# Side-chain replacements in a minibinder against a Halorubrum DUF7344 protein

The binder covers a mostly helical surface of a DUF7344 domain-containing protein from Halorubrum. A proline and a methionine form a small nonpolar patch there, next to serine, asparagine and histidine side chains, with charged residues around the edges. The binder has 65 residues and approaches with two helices.

Target sequence: MSGVTGPRNADEELTADTCLTLLSNAHRRAVLLTIYDRVADDVGDEPVPVEETVDGSIPEPVEMSLNHNHLPKLAEHDVVRWDREAGTVVAGSAFSRIEPFIARLDGDRERLPNDWRPDIDR

Starting binder: SVKIKLKYIEYYTEYFLKTVKRHVKEYLENPSEKSKKKLIERLKAIRKEFIKDMTEFTDDVFDEL

Predicted structure:
């Protein structure tokens, strides 16, 4: 059994408030739900190009917000690992801590507002 | 750390300003009713994202200062 260099925010645990804050933005949900689906398909360790998390076409305001706020915020809490140079994301070491929130909400998504999964293309 | 977060705020603010300037310049180079509506639409969208992001950034910094 490997010891653990598991996730460690030295001063902060991933709290319920933090999980809910991370889920409170549609761009962050688009990224997190993409990773959630890939983990469910047993390919969660494979990096995903960021543009695929938002349906492959990123409007300029969304790209600005992703690169300067949302991806850094998700990576800060280790829920994703973001490779800026490759332009990819993958489940981070703390993804398992936010996953139960996603699973409970997404498992009942037929009762949620349509923008719960915001990467519906038009 | 707070220092790093303040540098991210500074960088993002510079990026936002550059983006706004580019859209304004594009309109001024070819003014028309069509390009005016495009400028308004783009600036509103950029402003919306920036305000939401900056609110989150500054809240995070306030908690650490």
């Amino acid at each position: 059994m490997s010891g653990v260099t598991g996730p460690r925010n030295a001063d902060e645990e991933l709290t319920a408030d933090t999980c809910l804050t991370l889920l409170s933005n549609a761009h962050r949900r688009a990224v997190l739900l993409t990773i959630y689906d890939r983990v469910a398909d047993d390919v969660g360790d494979e990096p995903v190009p960021v543009e695929e998390t938002v349906d492959g076409s990123i409007p300029e305001p969304v790209e600005m917000s992703l690169n300067h706020n949302h991806l850094p915020k998700l990576a800060e809490h280790d829920v994703v690992r973001w490779d800026r140079e490759a332009g990819t994301v993958v489940a981070g070491s703390a993804f398992s801590r936010i996953e139960p929130f996603i699973a409970r909400l997404d498992g009942d998504r037929e009762r949620l507002p349509n923008d719960w999964r915001p990467d519906i293309d038009r | 750390s707070v220092k790093i977060k303040l540098k991210y705020i500074e960088y993002y603010t510079e990026y936002f300003l550059k983006t706004v300037k580019r859209h304004v310049k594009e309109y001024l180079e070819n003014p028309s009713e069509k390009s005016k509506k495009k400028l308004i639409e783009r600036l509103k969208a950029i402003r919306k994202e920036f305000i939401k992001d900056m609110t989150e950034f500054t809240d995070d910094v306030f908690d650490e200062l």

All structures are modelled, and every binding outcome is a prediction drawn from them rather than a measurement. Each trial makes replacements in the baseline, the best binder so far.

## Helix 2 along the target surface

Trial 1 combines p.Asp53Pro and p.Glu56Asp. Binder Asp53 hydrogen-bonds to target Ser65 and Asn69, while binder Glu56 bonds to the same asparagine and forms a salt bridge with target Arg28. The variant ranks far worse and cannot be placed reliably. Proline may distort the helix, and the shorter acid may fall short of its partners, but the two effects cannot be separated.

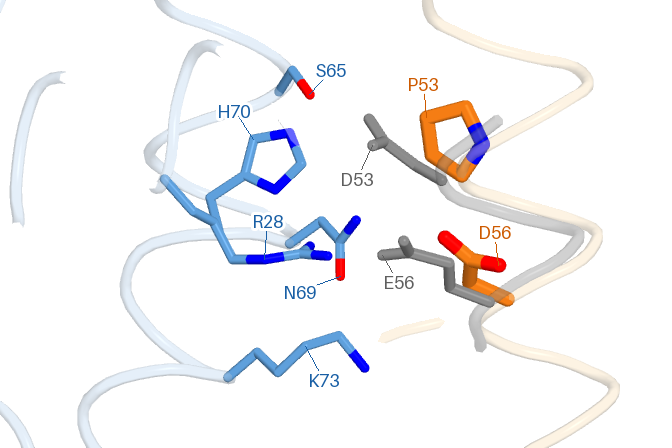
Replacements p.Asp53Pro and p.Glu56Asp overlaid on the baseline pose, with old side chains gray, new ones orange, and target Arg28, Ser65 and Asn69 among the residues in blue. Dashes in these pictures mark polar contacts in a single prediction; a bond that most other predictions lack is treated as absent in the text.

Trial 2 changes only the aspartate facing target Ser65 and Asn69, through p.Asp53Ser. Computed binding goes down, and the pose is uncertain. Serine can hydrogen-bond, but probably lacks the reach and charge this site favors.

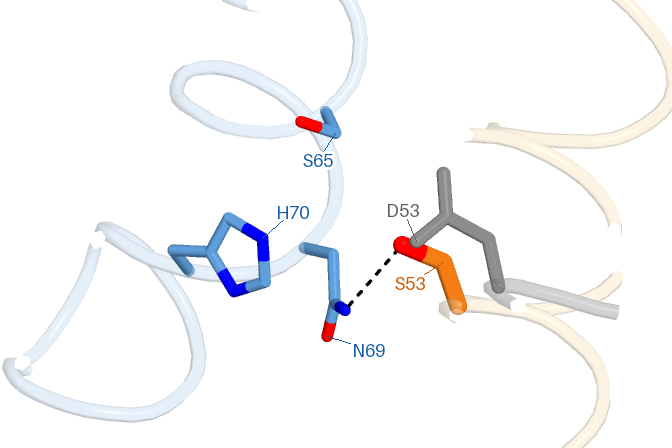
Replacement p.Asp53Ser beside target Ser65, Asn69 and His70.

In trial 3, p.Ile46Asn replaces a side chain resting against target Pro61 and Met64. It is predicted to be harmful. No dependable arrangement emerges, plausibly because a polar amide is a poor cover for that nonpolar patch.

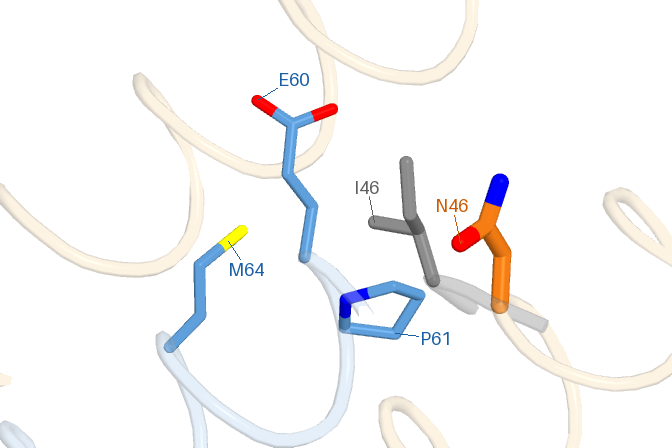
Replacement p.Ile46Asn near target Glu60, Pro61 and Met64.

Trial 4 pairs p.Ala45Ser, at a contact with target Pro61, and p.Glu56Lys, at the link to target Arg28 and Asn69. Computed binding falls sharply, leaving the complex poorly defined. Lysine could repel the arginine, although the serine may share the blame.

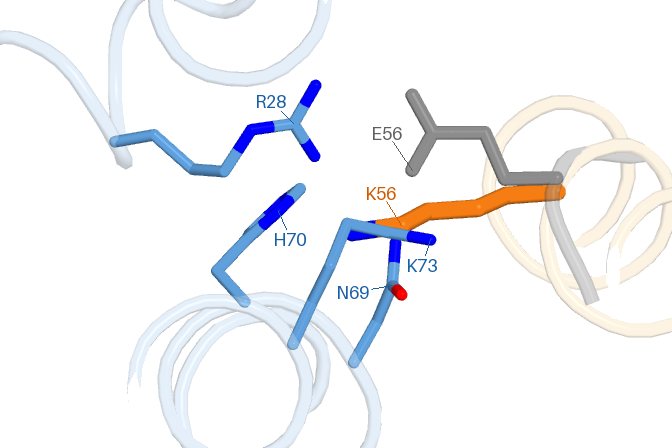
Replacement p.Glu56Lys overlaid on the baseline pose, near target Arg28, Asn69 and Lys73.

Trial 5 applies p.Asp60Ser to the binder's salt-bridge partner for target Lys73. The design ranks worse. Its placement is unclear, but a neutral serine cannot keep the charge pair, which likely accounts for the cost.

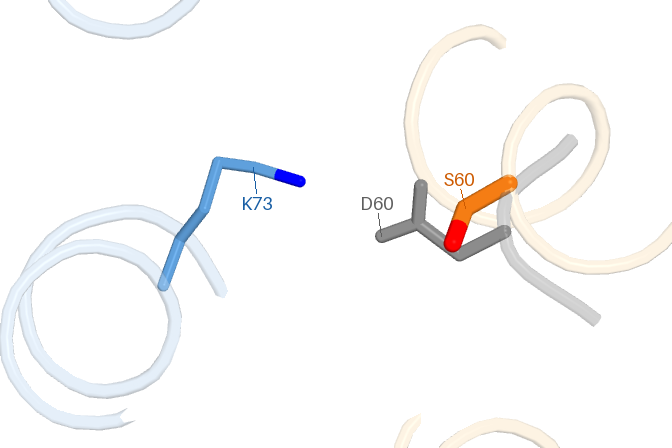
Replacement p.Asp60Ser opposite target Lys73.

Trial 6 introduces p.Ile46Phe and p.Glu49Tyr. The isoleucine touches target Pro61 and Met64, and the glutamate hydrogen-bonds to target His27 and Ser65. Together the replacements are predicted to be very harmful, and the model finds no convincing fit. Either ring might crowd the interface, and losing the carboxylate may also matter.

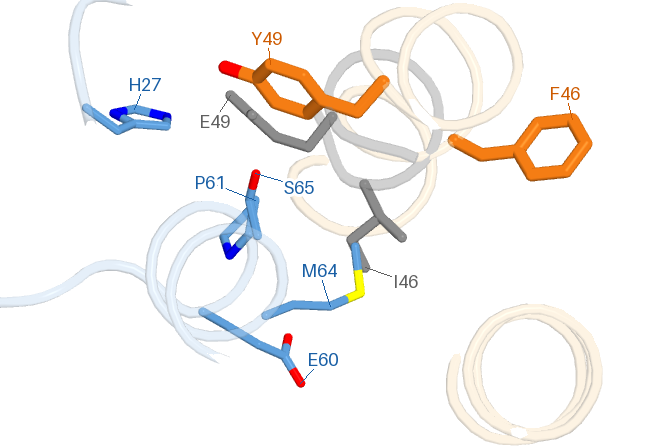
Replacements p.Ile46Phe and p.Glu49Tyr overlaid on the baseline pose, near target His27, Pro61, Met64 and Ser65.

## Helix 1 at the edge of the interface

Trial 7, still on the starting design, makes p.Tyr8Arg where the tyrosine has no consistent target contact. The variant ranks far better and becomes the baseline. Binder Arg8 forms a salt bridge with target Glu76, and binder Glu56 gains one with target Lys73. A long, positive side chain appears to suit this acidic spot.

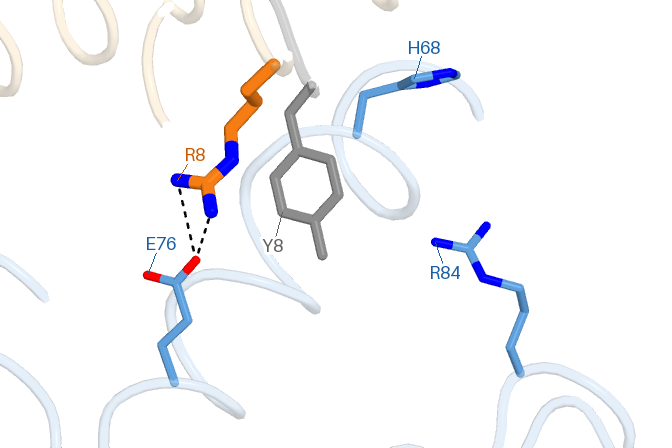
Replacement p.Tyr8Arg near target His68, Glu76 and Arg84.

## The center and ends of helix 2

Trial 8 tests p.Asp53His at the binder's hydrogen bonds to target Ser65 and Asn69. Computed binding drops steeply, with no trustworthy pose. A bulkier, largely neutral ring probably cannot stand in for a compact carboxylate.

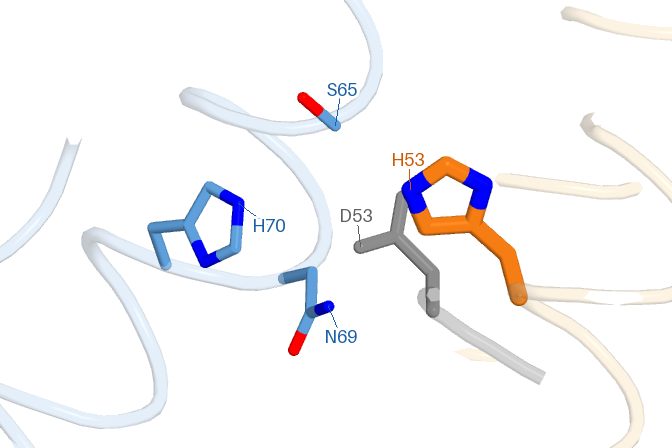
Replacement p.Asp53His beside target Ser65, Asn69 and His70.

Trial 9 alters the same contact with p.Asp53Glu and adds p.Asp63Tyr at a position without a regular target partner. The pair ranks far worse, and its binding geometry is unresolved. Glutamate keeps the charge, so its extra length may be the problem, though the tyrosine cannot be ruled out.

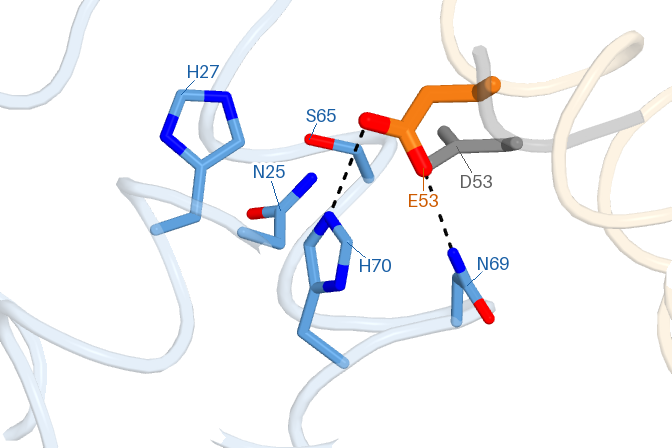
Replacement p.Asp53Glu among target Asn25, His27, Ser65, Asn69 and His70.

In trial 10, p.Lys34Glu reverses the charge of a binder residue that makes no lasting contact with the target. It is predicted to be harmless, ranking about the same, and is not carried forward. The glutamate finds no partner either, which likely explains the indifference.

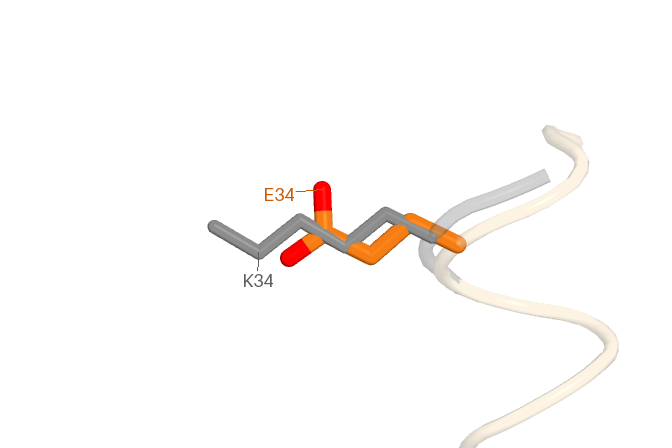
Replacement p.Lys34Glu, with no target residue close enough to draw.

Trial 11, p.Phe57Tyr, adds a hydroxyl to a ring that lies against target Asn69 in this baseline. Computed binding goes down by a large margin. Tyrosine only grazes Asn69, and binder Glu56 trades its salt bridge with target Lys73 for simple packing, although binder Phe16 gains contact with target Met64. The extended ring may be too long and rigid to settle here.

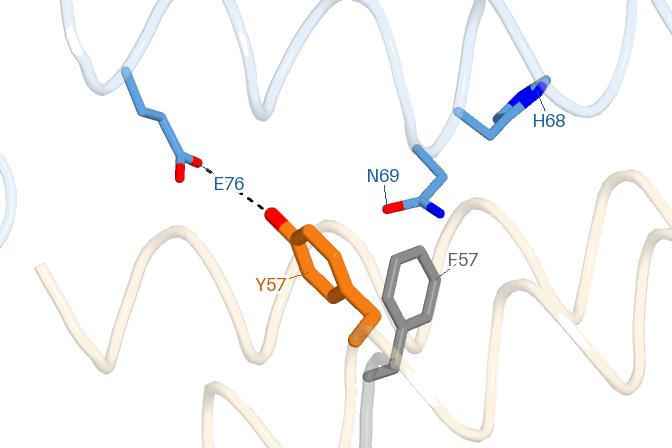
Replacement p.Phe57Tyr near target His68, Asn69 and Glu76.

Trial 12 makes p.Glu64Ser near the binder's C terminus, where the glutamate has no stable hold on the target. The ranking is essentially unchanged, and the baseline stays. Serine is similarly unengaged, suggesting that this position contributes little.

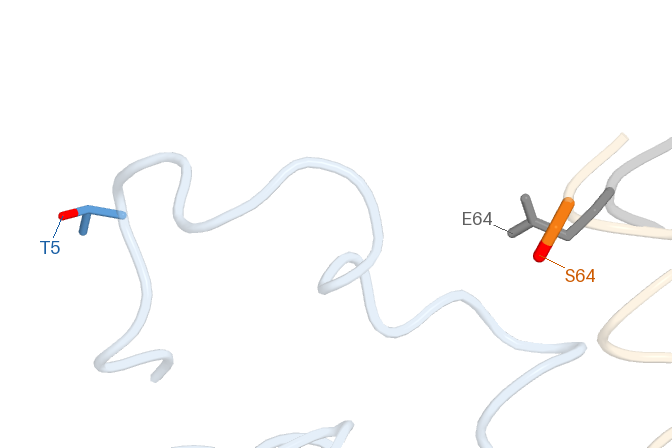
Replacement p.Glu64Ser with target Thr5.

Trial 13 takes p.Ala45Ser alone, at the methyl group touching target Pro61. It ranks far worse. Serine still meets the proline, but neighboring binder Ile46 loses contact with target Met64. A hydroxyl may unsettle this nonpolar patch, so the charge reversal in trial 4 need not have been the only cause there.

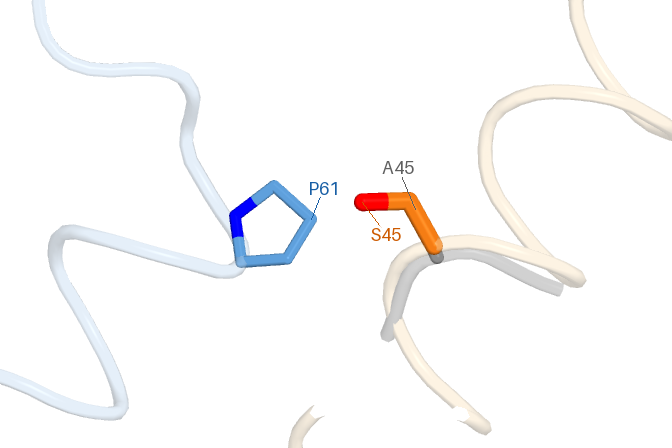
Replacement p.Ala45Ser beside target Pro61.

Trial 14 exchanges the ring resting on target Asn69 for an amide, through p.Phe57Gln. Computed binding goes up, and the replacement joins the baseline. Binder Gln57 keeps that packing and hydrogen-bonds to both Asn69 and the backbone of target His68. A flexible polar side chain seems to satisfy groups that phenylalanine could only cover. Elsewhere, binder Arg8 and Phe16 gain contact with target Pro72 and Met64, respectively, and binder Asp53 adds a hydrogen bond to target His70, while binder Glu56 loses its salt bridge to target Lys73.

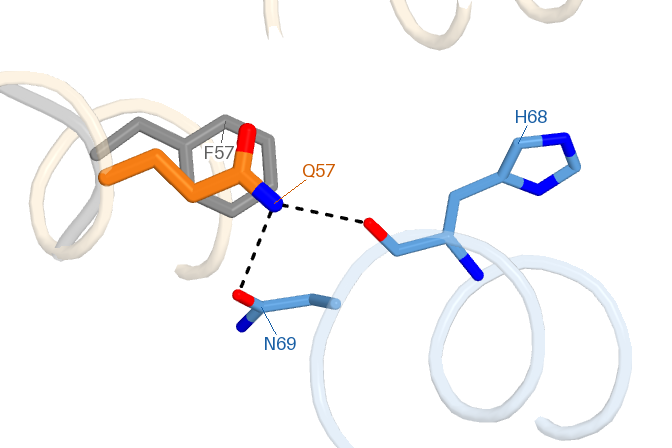
Replacement p.Phe57Gln beside target His68 and Asn69.

## Contacts across both helices

Trial 15 combines p.Arg8Tyr and p.Glu49Asp. The arginine touches target Pro72 and pairs with Glu76, and the glutamate hydrogen-bonds to target His27 and Ser65. The combination is predicted to be strongly harmful. Binder Tyr8 leans on target His68 and Pro72 without a salt bridge, while binder Asp49 only skims the surface around target His27 and Ser65. Binder Ile46 also loses target Met64, and binder Gln57 loses its hydrogen bond to target Asn69, although a close approach of like charges between binder Glu64 and target Asp11 disappears. Trial 7 suggests that removing the arginine is costly, and the acid's shorter reach may add to that.

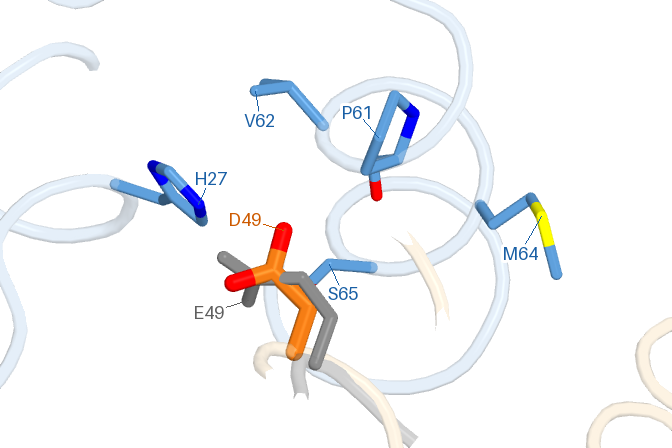
Replacement p.Glu49Asp near target His27, Pro61, Val62 and Ser65.

Trial 16 combines p.Tyr11Asp and p.Ile46Leu. The tyrosine touches target His68 in the starting design but has no persistent contact in this baseline, and the isoleucine covers target Pro61 and Met64. The variant ranks better, so both replacements are kept. Binder Asp11 just brushes target His68, while binder Leu46 retains the isoleucine's partners. Leucine might fit the patch or the helix more comfortably, but the contacts do not explain the gain, and neither replacement is tested alone.

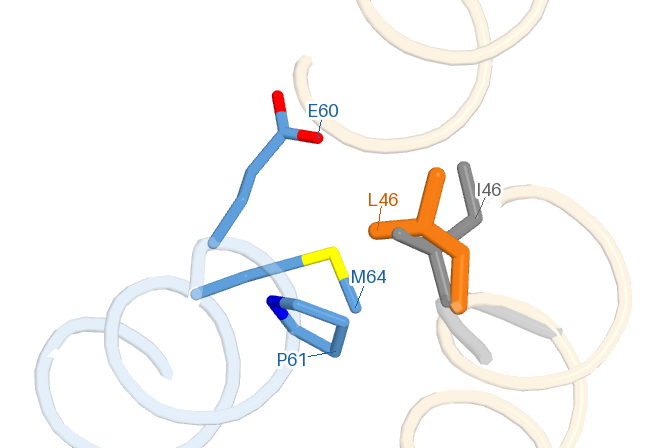
Replacement p.Ile46Leu near target Glu60, Pro61 and Met64.

## The acidic side chains around target Asn69

Trial 17 repeats p.Asp53His, now that the aspartate hydrogen-bonds to target Ser65, Asn69 and His70. Computed binding again falls sharply. Histidine lies against target Ser65, His68 and Asn69 but keeps only the hydrogen bond to Ser65. Binder Lys5 loses its salt bridge to target Glu76, and binder Ala45 and Glu56 part from target Pro61 and Lys73, respectively, while binder Thr19 reaches target Met64. Such scattered changes suggest that the ring shifts the whole binder.

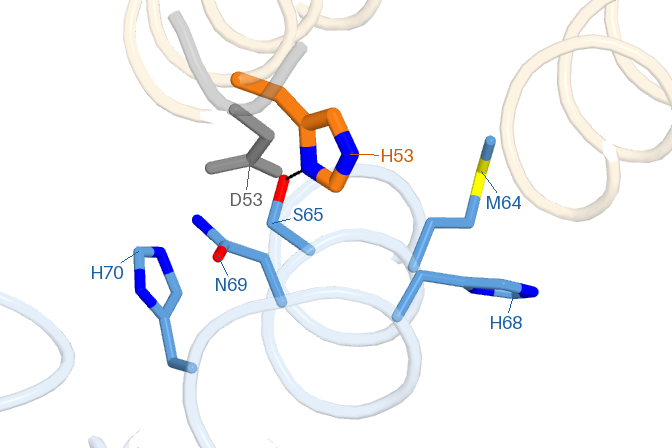
Replacement p.Asp53His among target Met64, Ser65, His68, Asn69 and His70.

Trial 18 makes p.Glu56Trp where the glutamate pairs with target Arg28, hydrogen-bonds to Asn69 and touches Lys73. The design ranks far worse. Tryptophan spreads over target Thr21, Arg28 and Lys73 without those polar bonds. Binder Asp53 loses its bond to target His70, and binder Asp60 comes close to the like charge of target Glu76. Added packing apparently cannot make up for the disrupted polar network.

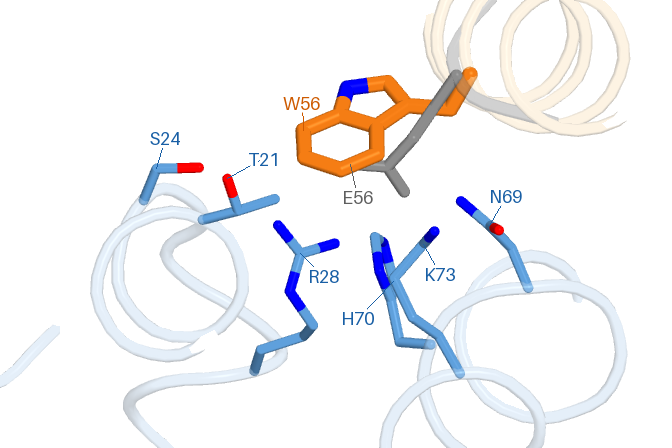
Replacement p.Glu56Trp near target Thr21, Arg28, Asn69 and Lys73.

## The whole interface

The best design is that of trial 16, which carries p.Tyr8Arg, p.Tyr11Asp, p.Ile46Leu and p.Phe57Gln. It ranks far better than the start, and its interface is predicted with confidence.

Final binder: SVKIKLKRIEDYTEYFLKTVKRHVKEYLENPSEKSKKKLIERLKALRKEFIKDMTEQTDDVFDEL

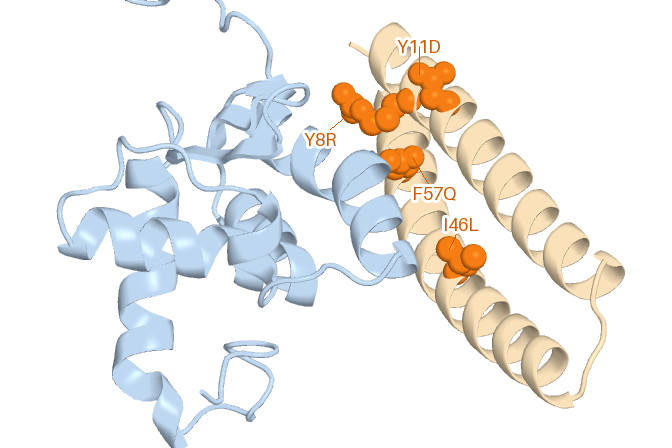
The final complex, with the target pale blue, the binder pale orange and side chains that differ from the start as orange spheres.

The predictions favor a helix 2 that matches the target's polar groups in both chemistry and length. Binder Asp53 serves target Ser65, Asn69 and His70, and binder Gln57 bonds to target Asn69 and the His68 backbone. Binder Glu56 and Asp60 pair with target Arg28 and Lys73, respectively. Binder Glu49 reaches target His27 and Ser65, though its importance is inferred only from paired replacements. Over target Pro61 and Met64, the preference is for nonpolar side chains, with alanine at binder position 45 and leucine or isoleucine at 46.

On helix 1, the predictions favor binder Arg8 opposite target Glu76. The model also places binder Lys5 at that acid, binder Tyr12, Tyr15 and Phe16 over target Met64, and binder Arg22 and His23 at target Glu60, though none of these is varied. Binder positions 34 and 64 tolerate the replacements tried. The changes to avoid are polar groups at 45 or 46, any of the tested substitutes for aspartate at 53, loss of the acids at 56 or 60, and tyrosine at 57.